Researcher: The target is a plasmid stabilization protein from Burkholderiales.

Target sequence: MSFSLKVSPAVKQELEQAYNWYAERSDKAAQAFRDEVLAAFDLVAQHPDRFPLWDDLVRRCVLKHYPYSVYYSIDERVVNILAVGHNRRCAGYWKP

Starting binder: MSLEEIFKKLSKIVAKSKSKKAKKAAENLRKKFKKRGKKPFGGLSYYTAAAILARKIAILAKK

Modelled complex:
């Protein structure tokens, strides 16, 4: 079941800034980043309860190929995209 | 953007809101980050984490 998706204006600005940063280095990297973010948005809309809670009923979907995560909340049948944020401490934070 | 700037923006949004829930949530968020110090939060800087949670409260304030 697919929920409707709302993306805050702040997130749109964050995505544009990240895209431009990658585009200054590689057009292919920027396009792949955008595509993976869009695919993650589709996945959270299709399966909003699949990804782990992060805090205060906010959930986190970690991207596979870029050091970014999608942070979102669920309100009835709406997924609110709250942030697409750069991961800062993935490797050291998750060791057993 | 600084923690001060985040909380100033959130305060303006909740001041216009009639939601007591949103106003209380904003106050609690400010206290939470004041008590925590600058420790990373869920793999993020404390600043980024505050921004994410503030955006959630801003959505609540608009209802």
């Amino acid at each position: 079941m697919s929920f409707s998706l709302k993306v805050s204006p702040a997130v749109k600005q964050e995505l544009e800034q990240a895209y431009n940063w990658y585009a200054e280095r590689s057009d292919k990297a920027a396009q792949a980043f955008r595509d993976e973010v869009l695919a993650a948005f589709d996945l959270v809309a299709q399966h909003p309860d699949r990804f782990p809670l992060w805090d205060d009923l906010v959930r986190r979907c970690v991207l596979k190929h870029y050091p970014y995560s999608v942070y979102y909340s669920i309100d009835e049948r709406v997924v609110n995209i709250l942030a697409v944020g750069h991961n800062r401490r993935c490797a050291g934070y998750w060791k057993p | 953007m600084s923690l001060e700037e985040i909380f100033k923006k959130l305060s303006k949004i909740v001041a216009k809101s009639k939601s007591k829930k949103a106003k209380k949530a904003a106050e609690n968020l400010r206290k939470k980050f004041k008590k925590r110090g600058k420790k990373p939060f869920g793999g993020l800087s404390y600043y980024t984490a505050a921004a994410i949670l503030a955006r959630k409260i801003a959505i609540l304030a608009k209802k």

All structures and outcomes discussed here come from computation, and none is measured.

What happens when the binder takes two replacements, leucine 44 to tyrosine and leucine 53 to arginine?

Modeller: Predicted binding is reduced, so the starting design stays as the reference on which mutants are built. The binder's Leu44, in a loop, and Leu53, in helix 3, both rest against target Trp54, and Leu44 also meets target Tyr71. The mutant cannot be placed reliably. Extra bulk or charge may disturb this aromatic patch, but the two effects cannot be separated.

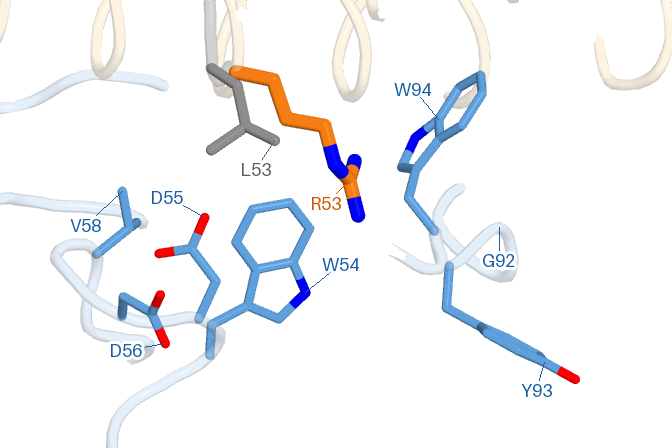
Leucine 53 to arginine near target Trp54, Asp55 and Asp56, with the old side chain gray, the new one orange and target residues blue. The close-ups each come from a single predicted structure, whose polar contacts are dashed; the text goes by what most predictions agree on, which may be fewer bonds.

Researcher: What about leucine 53 to tyrosine with arginine 55 to phenylalanine?

Modeller: That pair is expected to reduce affinity greatly. In the reference, Leu53 lies against target Trp54, while Arg55 on the same helix forms a salt bridge with target Glu14 and a hydrogen bond to the backbone of target Leu82. Phenylalanine can form neither bond, although without a dependable model of this complex, either replacement could be responsible.

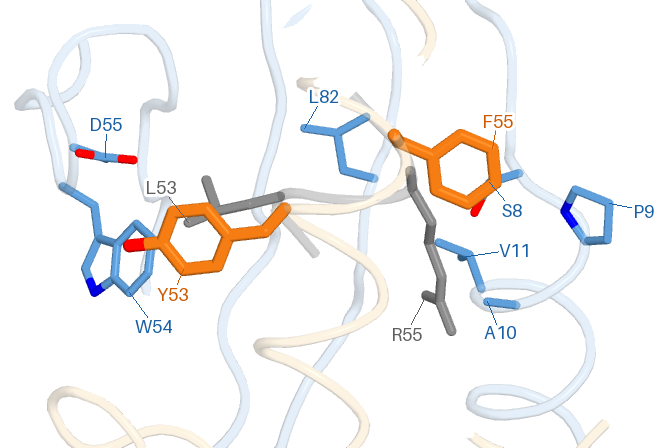
Arginine 55 to phenylalanine and leucine 53 to tyrosine, with target Val11, Trp54 and Leu82.

Researcher: And lysine 63 to asparagine, at the binder's C-terminus?

Modeller: It is predicted to be harmless, but brings no gain and is not kept. The salt bridge to target Asp75 disappears, as do binder Lys56's polar links to target Asp56. These pairings seem to contribute little.

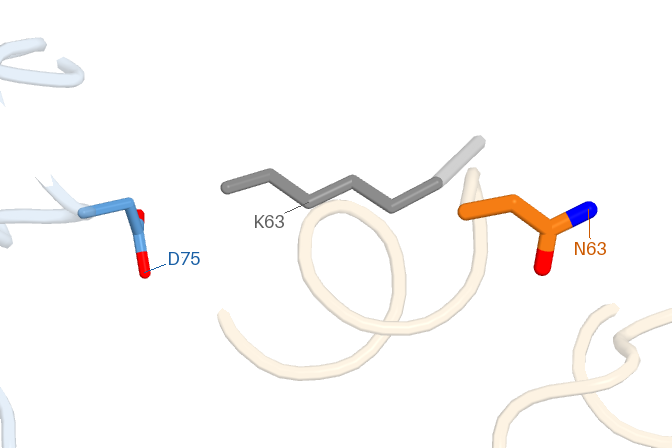
Lysine 63 to asparagine beside target Asp75.

Researcher: How does glycine 42 to lysine fare, in the loop before helix 3?

Modeller: Predicted binding is improved, and this becomes the reference. Glycine offers only a backbone hydrogen bond to target Trp54. Lysine keeps it, adds hydrogen bonding to that residue's backbone, lies along target Trp54 and Asp55, and forms a salt bridge with the aspartate. A long carbon chain with a positive tip plausibly suits an aromatic ring next to an acid. Binder Thr48 and Lys63 also settle against target Trp94 and Asp75, respectively.

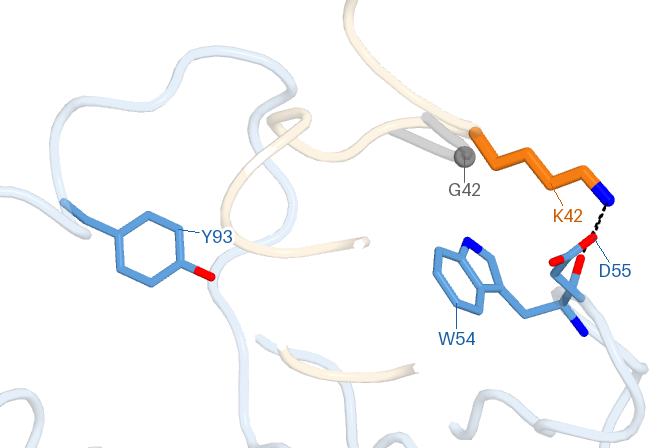
Glycine 42 to lysine with target Trp54, Asp55 and Tyr93.

Researcher: What does threonine 48 to arginine do in helix 3?

Modeller: It leaves predicted binding essentially unchanged, so threonine stays. Thr48 touches and hydrogen bonds to target Trp94, whereas arginine only grazes target Gly85 and His86. The Trp94 contact therefore looks dispensable.

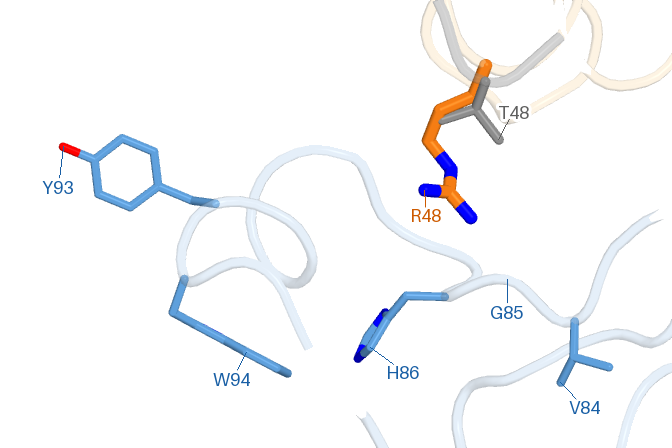
Threonine 48 to arginine near target Gly85, His86 and Trp94.

Researcher: Back in the loop, how about leucine 44 to methionine?

Modeller: This replacement is predicted to be harmful. Methionine meets the same target residues, Trp54 and Tyr71, so the contacts alone do not explain the loss. Branched leucine may fit those rings better than a more flexible chain does.

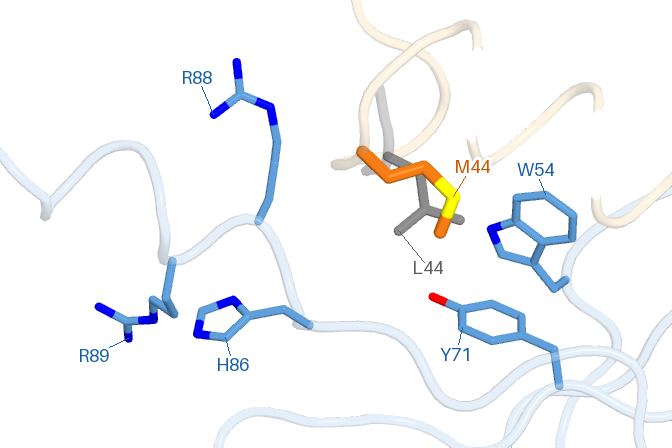
Leucine 44 to methionine beside target Trp54 and Tyr71.

Researcher: And leucine 53 to serine?

Modeller: Serine is expected to reduce affinity. Where leucine sits against target Trp54, the short polar side chain scarcely reaches it, and binder Thr48 also comes away from target Trp94. Losing nonpolar cover over Trp54 is the likely cost.

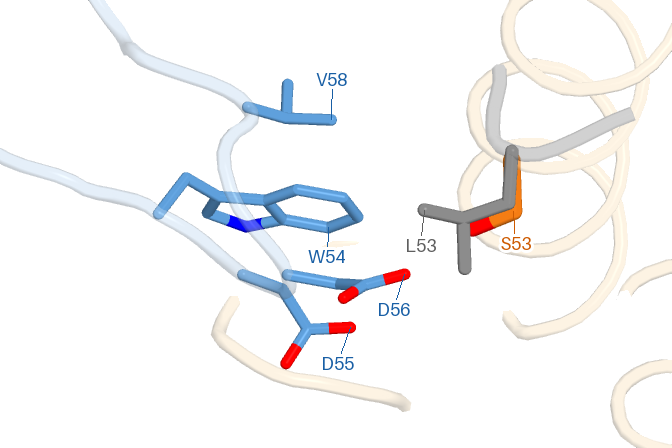
Leucine 53 to serine with target Trp54, Asp55 and Val58.

Researcher: What follows from arginine 55 to glutamate?

Modeller: Predicted binding is reduced. Glutamate still touches target Leu82, but loses the hydrogen bond to its backbone and the salt bridge with target Glu14. Binder Thr48's packing against target Trp94 goes too. The site appears to favor a positive hydrogen bond donor over another acid.

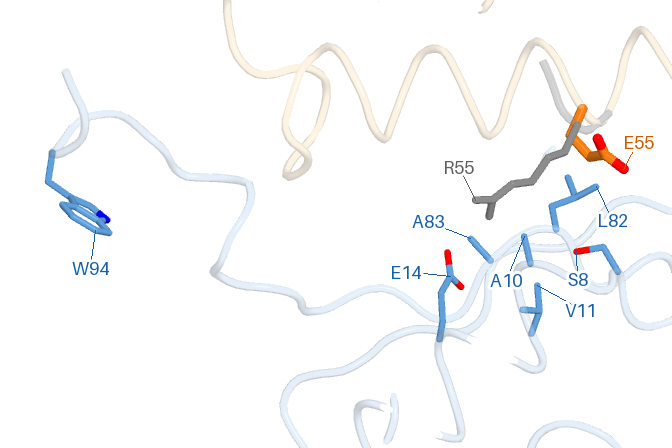
Arginine 55 to glutamate near target Glu14 and Leu82.

Researcher: How does lysine 42 to isoleucine compare with the reference?

Modeller: It is predicted to be very harmful, and lysine stays. Of the contacts at position 42, only the backbone hydrogen bond to target Trp54 survives. Binder Phe41, Thr48 and Ile52 also lose their packing against target Asp55, Trp94 and Trp54, respectively. Besides removing the charge, a side chain that branches so near the backbone may shift how the loop sits.

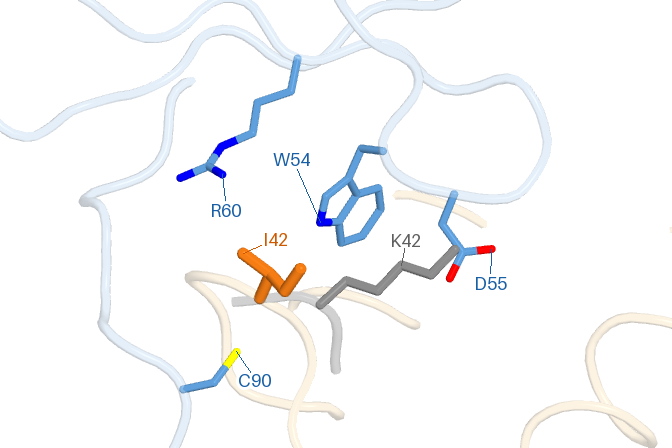
Lysine 42 to isoleucine with target Trp54, Asp55 and Arg60.

Researcher: What about phenylalanine 41 to tyrosine together with alanine 51 to glutamine?

Modeller: The pair is expected to enhance affinity, and both enter the reference. In the loop, Tyr41 preserves the ring's contact with target Trp54 and Asp55 and adds a hydrogen bond to the aspartate, a natural role for its hydroxyl. In helix 3, Gln51 brushes target Glu14, where alanine has no lasting contact. Binder Thr48 no longer rests on target Trp94. The new hydrogen bond is a plausible cause of the gain, but neither replacement is tested alone.

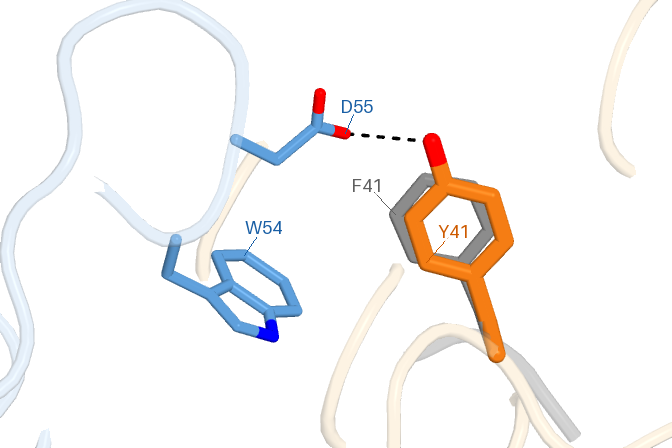
Phenylalanine 41 to tyrosine beside target Trp54 and Asp55.

Researcher: What is the effect of lysine 56 to proline?

Modeller: Predicted binding is sharply reduced. Lys56 forms a salt bridge with target Asp56 and a hydrogen bond to its backbone, while proline merely lies against target Leu57, Ser73 and Leu82. Contacts rearrange elsewhere too: despite some new ones, binder Ile52 leaves target Trp54 and binder Arg55 loses its bridge to target Glu14. Proline lacks the backbone amide hydrogen that a helix uses, so it probably distorts helix 3.

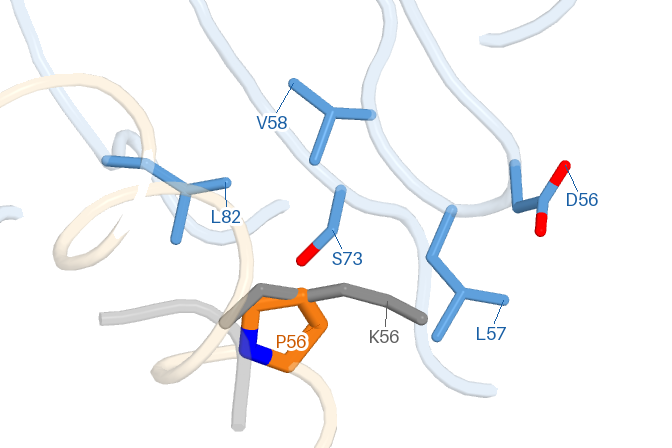
Lysine 56 to proline among target Asp56, Leu57, Ser73 and Leu82.

Researcher: And leucine 53 to glutamate?

Modeller: This is expected to reduce affinity by a large margin. The nonpolar contact with target Trp54 gives way to a negative charge near target Asp55, and binder Lys56 loses its salt bridge to target Asp56. Repulsion on top of lost packing would account for so large a drop.

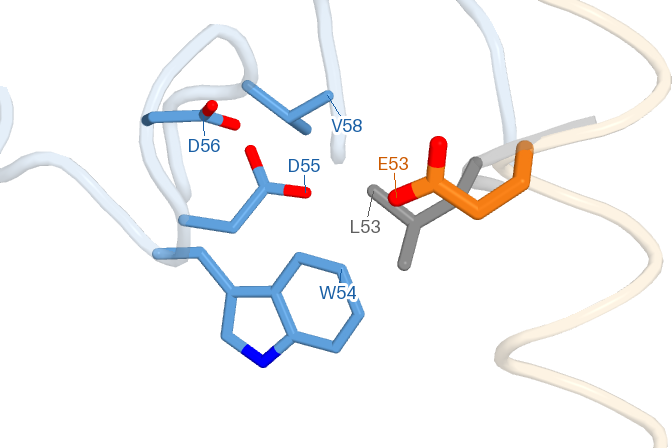
Leucine 53 to glutamate near target Trp54, Asp55 and Asp56.

Researcher: What does threonine 48 to arginine do on the present reference?

Modeller: Here it is predicted to be helpful, and Arg48 is carried forward. Thr48 now has no stable partner, whereas arginine forms a salt bridge with target Glu14, which binder Arg55 also engages. The earlier, neutral mutant lacks Tyr41 and Gln51, so one or both may help arginine reach this acid. A replacement's value can depend on the rest of the binder.

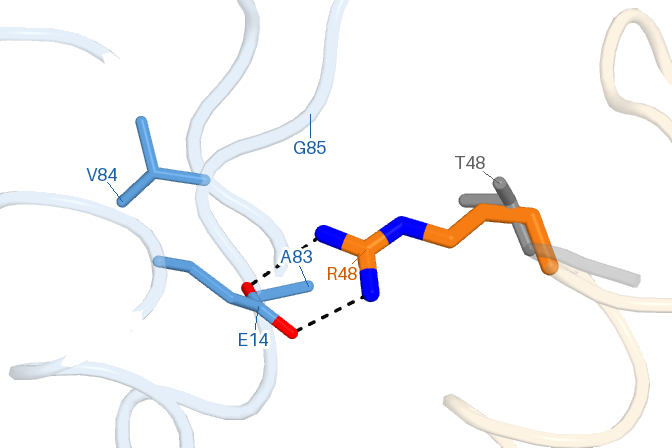
Threonine 48 to arginine with target Glu14, Ala83 and Val84.

Researcher: How about lysine 42 to arginine combined with isoleucine 52 to lysine?

Modeller: Together they are predicted to be severely harmful, and no trustworthy bound arrangement emerges. In the reference, Ile52 of helix 3 nestles among target Trp54, Tyr71, Leu82 and Ala83, where burying a charge is probably costly. Arginine at 42 keeps the positive charge but might upset lysine's fit along target Trp54 and Asp55, so it could share the blame.

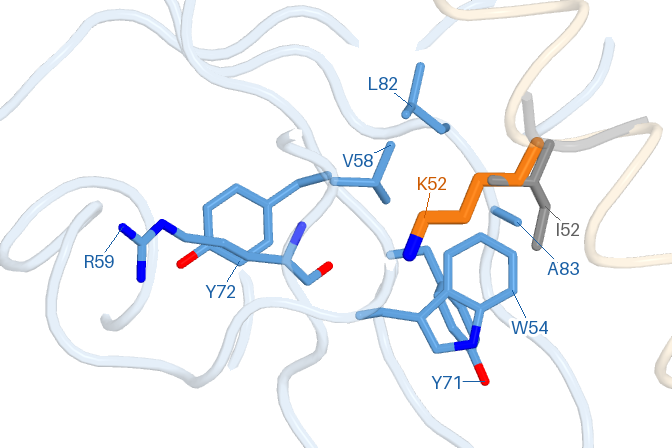
Isoleucine 52 to lysine, overlaid on the reference pose, among target Trp54, Tyr71, Leu82 and Ala83.

Researcher: What happens with tyrosine 41 to phenylalanine and glycine 43 to proline?

Modeller: Predicted binding is reduced. Phe41 still lies against target Trp54 and Asp55 but gives up the hydrogen bond. Pro43 meets target Arg60 and Asn87, where glycine only skims target Arg88 and Arg89. Meanwhile, binder Lys42 loses its packing and its bond to the backbone of Trp54. The missing hydroxyl, a stiffened loop or both could be responsible.

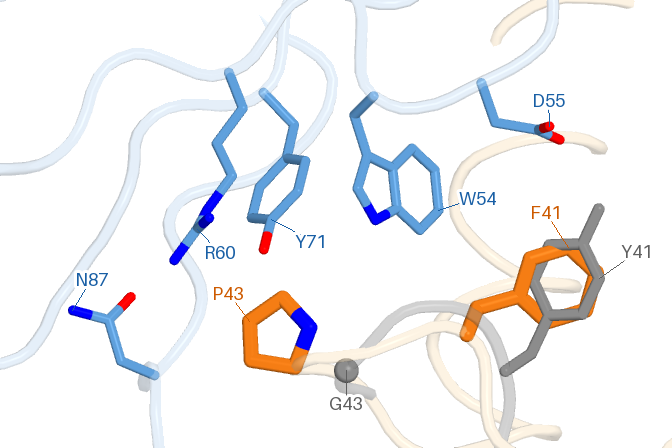
Glycine 43 to proline and tyrosine 41 to phenylalanine, with target Trp54, Asp55, Arg60 and Asn87.

Researcher: And asparagine 28 to lysine, in helix 2?

Modeller: That is predicted to be harmless, and the reference stands. Neither side chain makes lasting contact with the target, so the added charge has no evident partner.

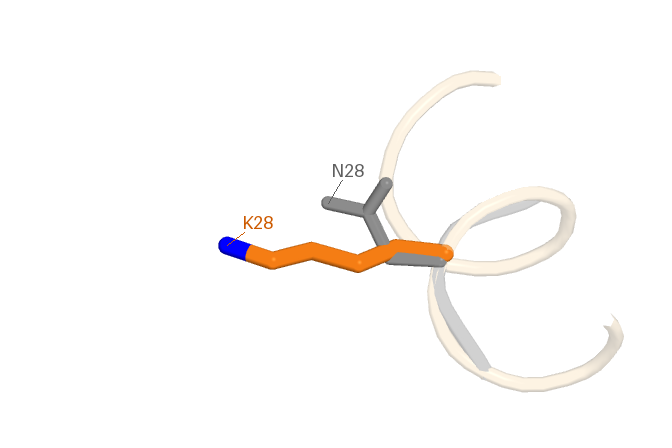
Asparagine 28 to lysine, with no target residue near enough to draw.

Researcher: What about lysine 12 to glutamate, in helix 1?

Modeller: Predicted binding is about unchanged, and lysine is retained. Neither residue engages the target, which probably explains why even a charge reversal is tolerated.

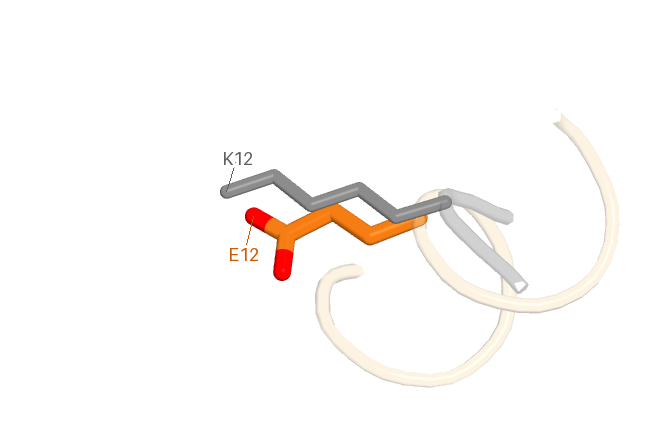
Lysine 12 to glutamate, with no target residue within drawing range.

Researcher: How does the mutant with arginine 48 to serine and lysine 56 to asparagine fare?

Modeller: It is expected to leave affinity much the same and is not adopted. The salt bridges to target Glu14 and Asp56 vanish, as does binder Lys42's bond to the backbone of target Trp54. In exchange, Asn56 hydrogen bonds to target Ser73 while staying against target Leu82. Target Cys90 gains a light touch from Ser48, packing from binder Leu44 and a backbone hydrogen bond with binder Ser45. These gains may offset the losses.

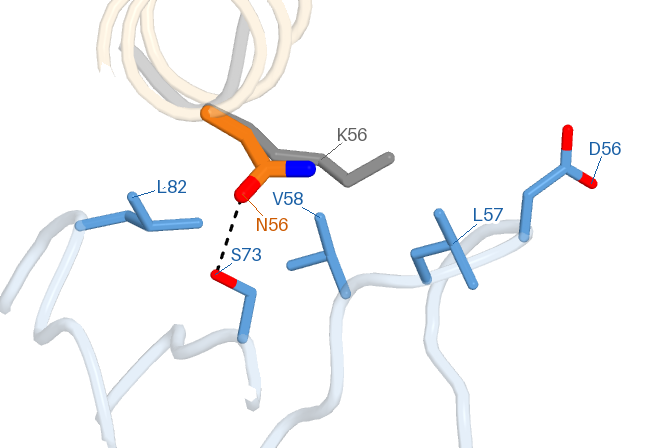
Lysine 56 to asparagine near target Asp56, Ser73 and Leu82.

Researcher: And leucine 44 to lysine?

Modeller: Predicted binding is greatly reduced, and the mutant's position on the target is uncertain. Leucine lies against target Trp54 and Tyr71, and a charged group is probably a poor substitute in that nonpolar spot.

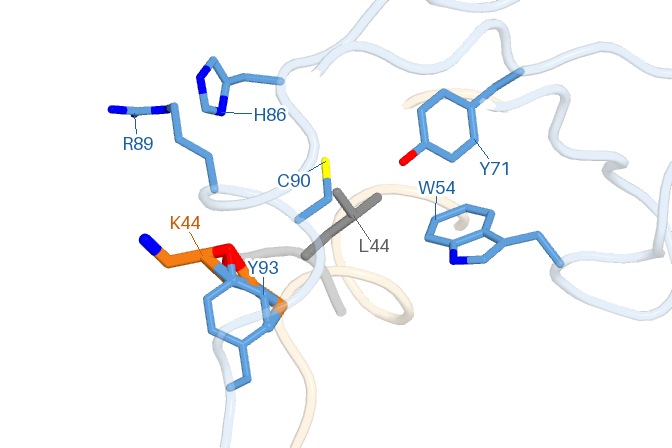
Leucine 44 to lysine with target Trp54, Tyr71 and Arg89.

Researcher: Which design comes out best overall?

Modeller: The one carrying glycine 42 to lysine, phenylalanine 41 to tyrosine, alanine 51 to glutamine and threonine 48 to arginine. Its predicted binding is greatly improved over the start, and its interface is modelled with confidence.

Final binder: MSLEEIFKKLSKIVAKSKSKKAKKAAENLRKKFKKRGKKPYKGLSYYRAAQILARKIAILAKK

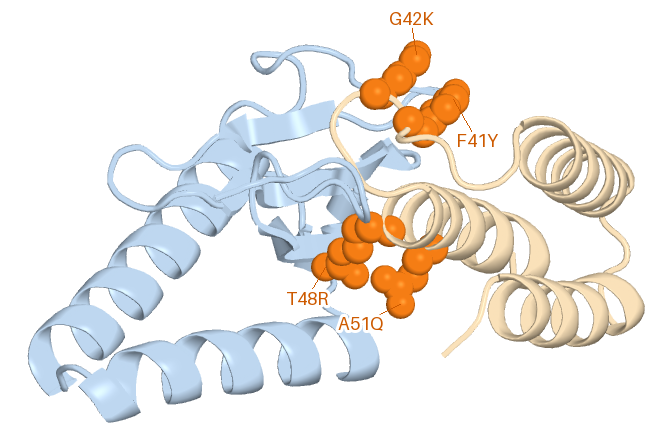
The whole final complex, with the target pale blue, the binder pale orange and side chains that differ from the start as orange spheres.

Researcher: What does this target want from a binder?

Modeller: The predictions favor a nonpolar core around target Trp54 and Tyr71, supplied by binder Leu44, Ala49, Ile52 and Leu53. Leucine is preferred at 44, even over methionine, and at 53, over serine and glutamate. The case for Ile52 rests on its contacts and a double mutant.

Around that core, they favor positive charges and hydrogen bond donors facing the target's acids. Binder Lys42 and Tyr41 engage target Asp55, though the tyrosine's benefit is seen only together with Gln51. Binder Arg55 and Arg48 pair with target Glu14, with Arg48 helping only once Tyr41 and Gln51 are present. There is more freedom at binder positions 12, 28 and 63, and serine at 48 with asparagine at 56 is tolerated as a pair.

The predictions argue against charges in the nonpolar core, glutamate at 53 or 55, isoleucine at 42 and proline at 56 in the binding helix.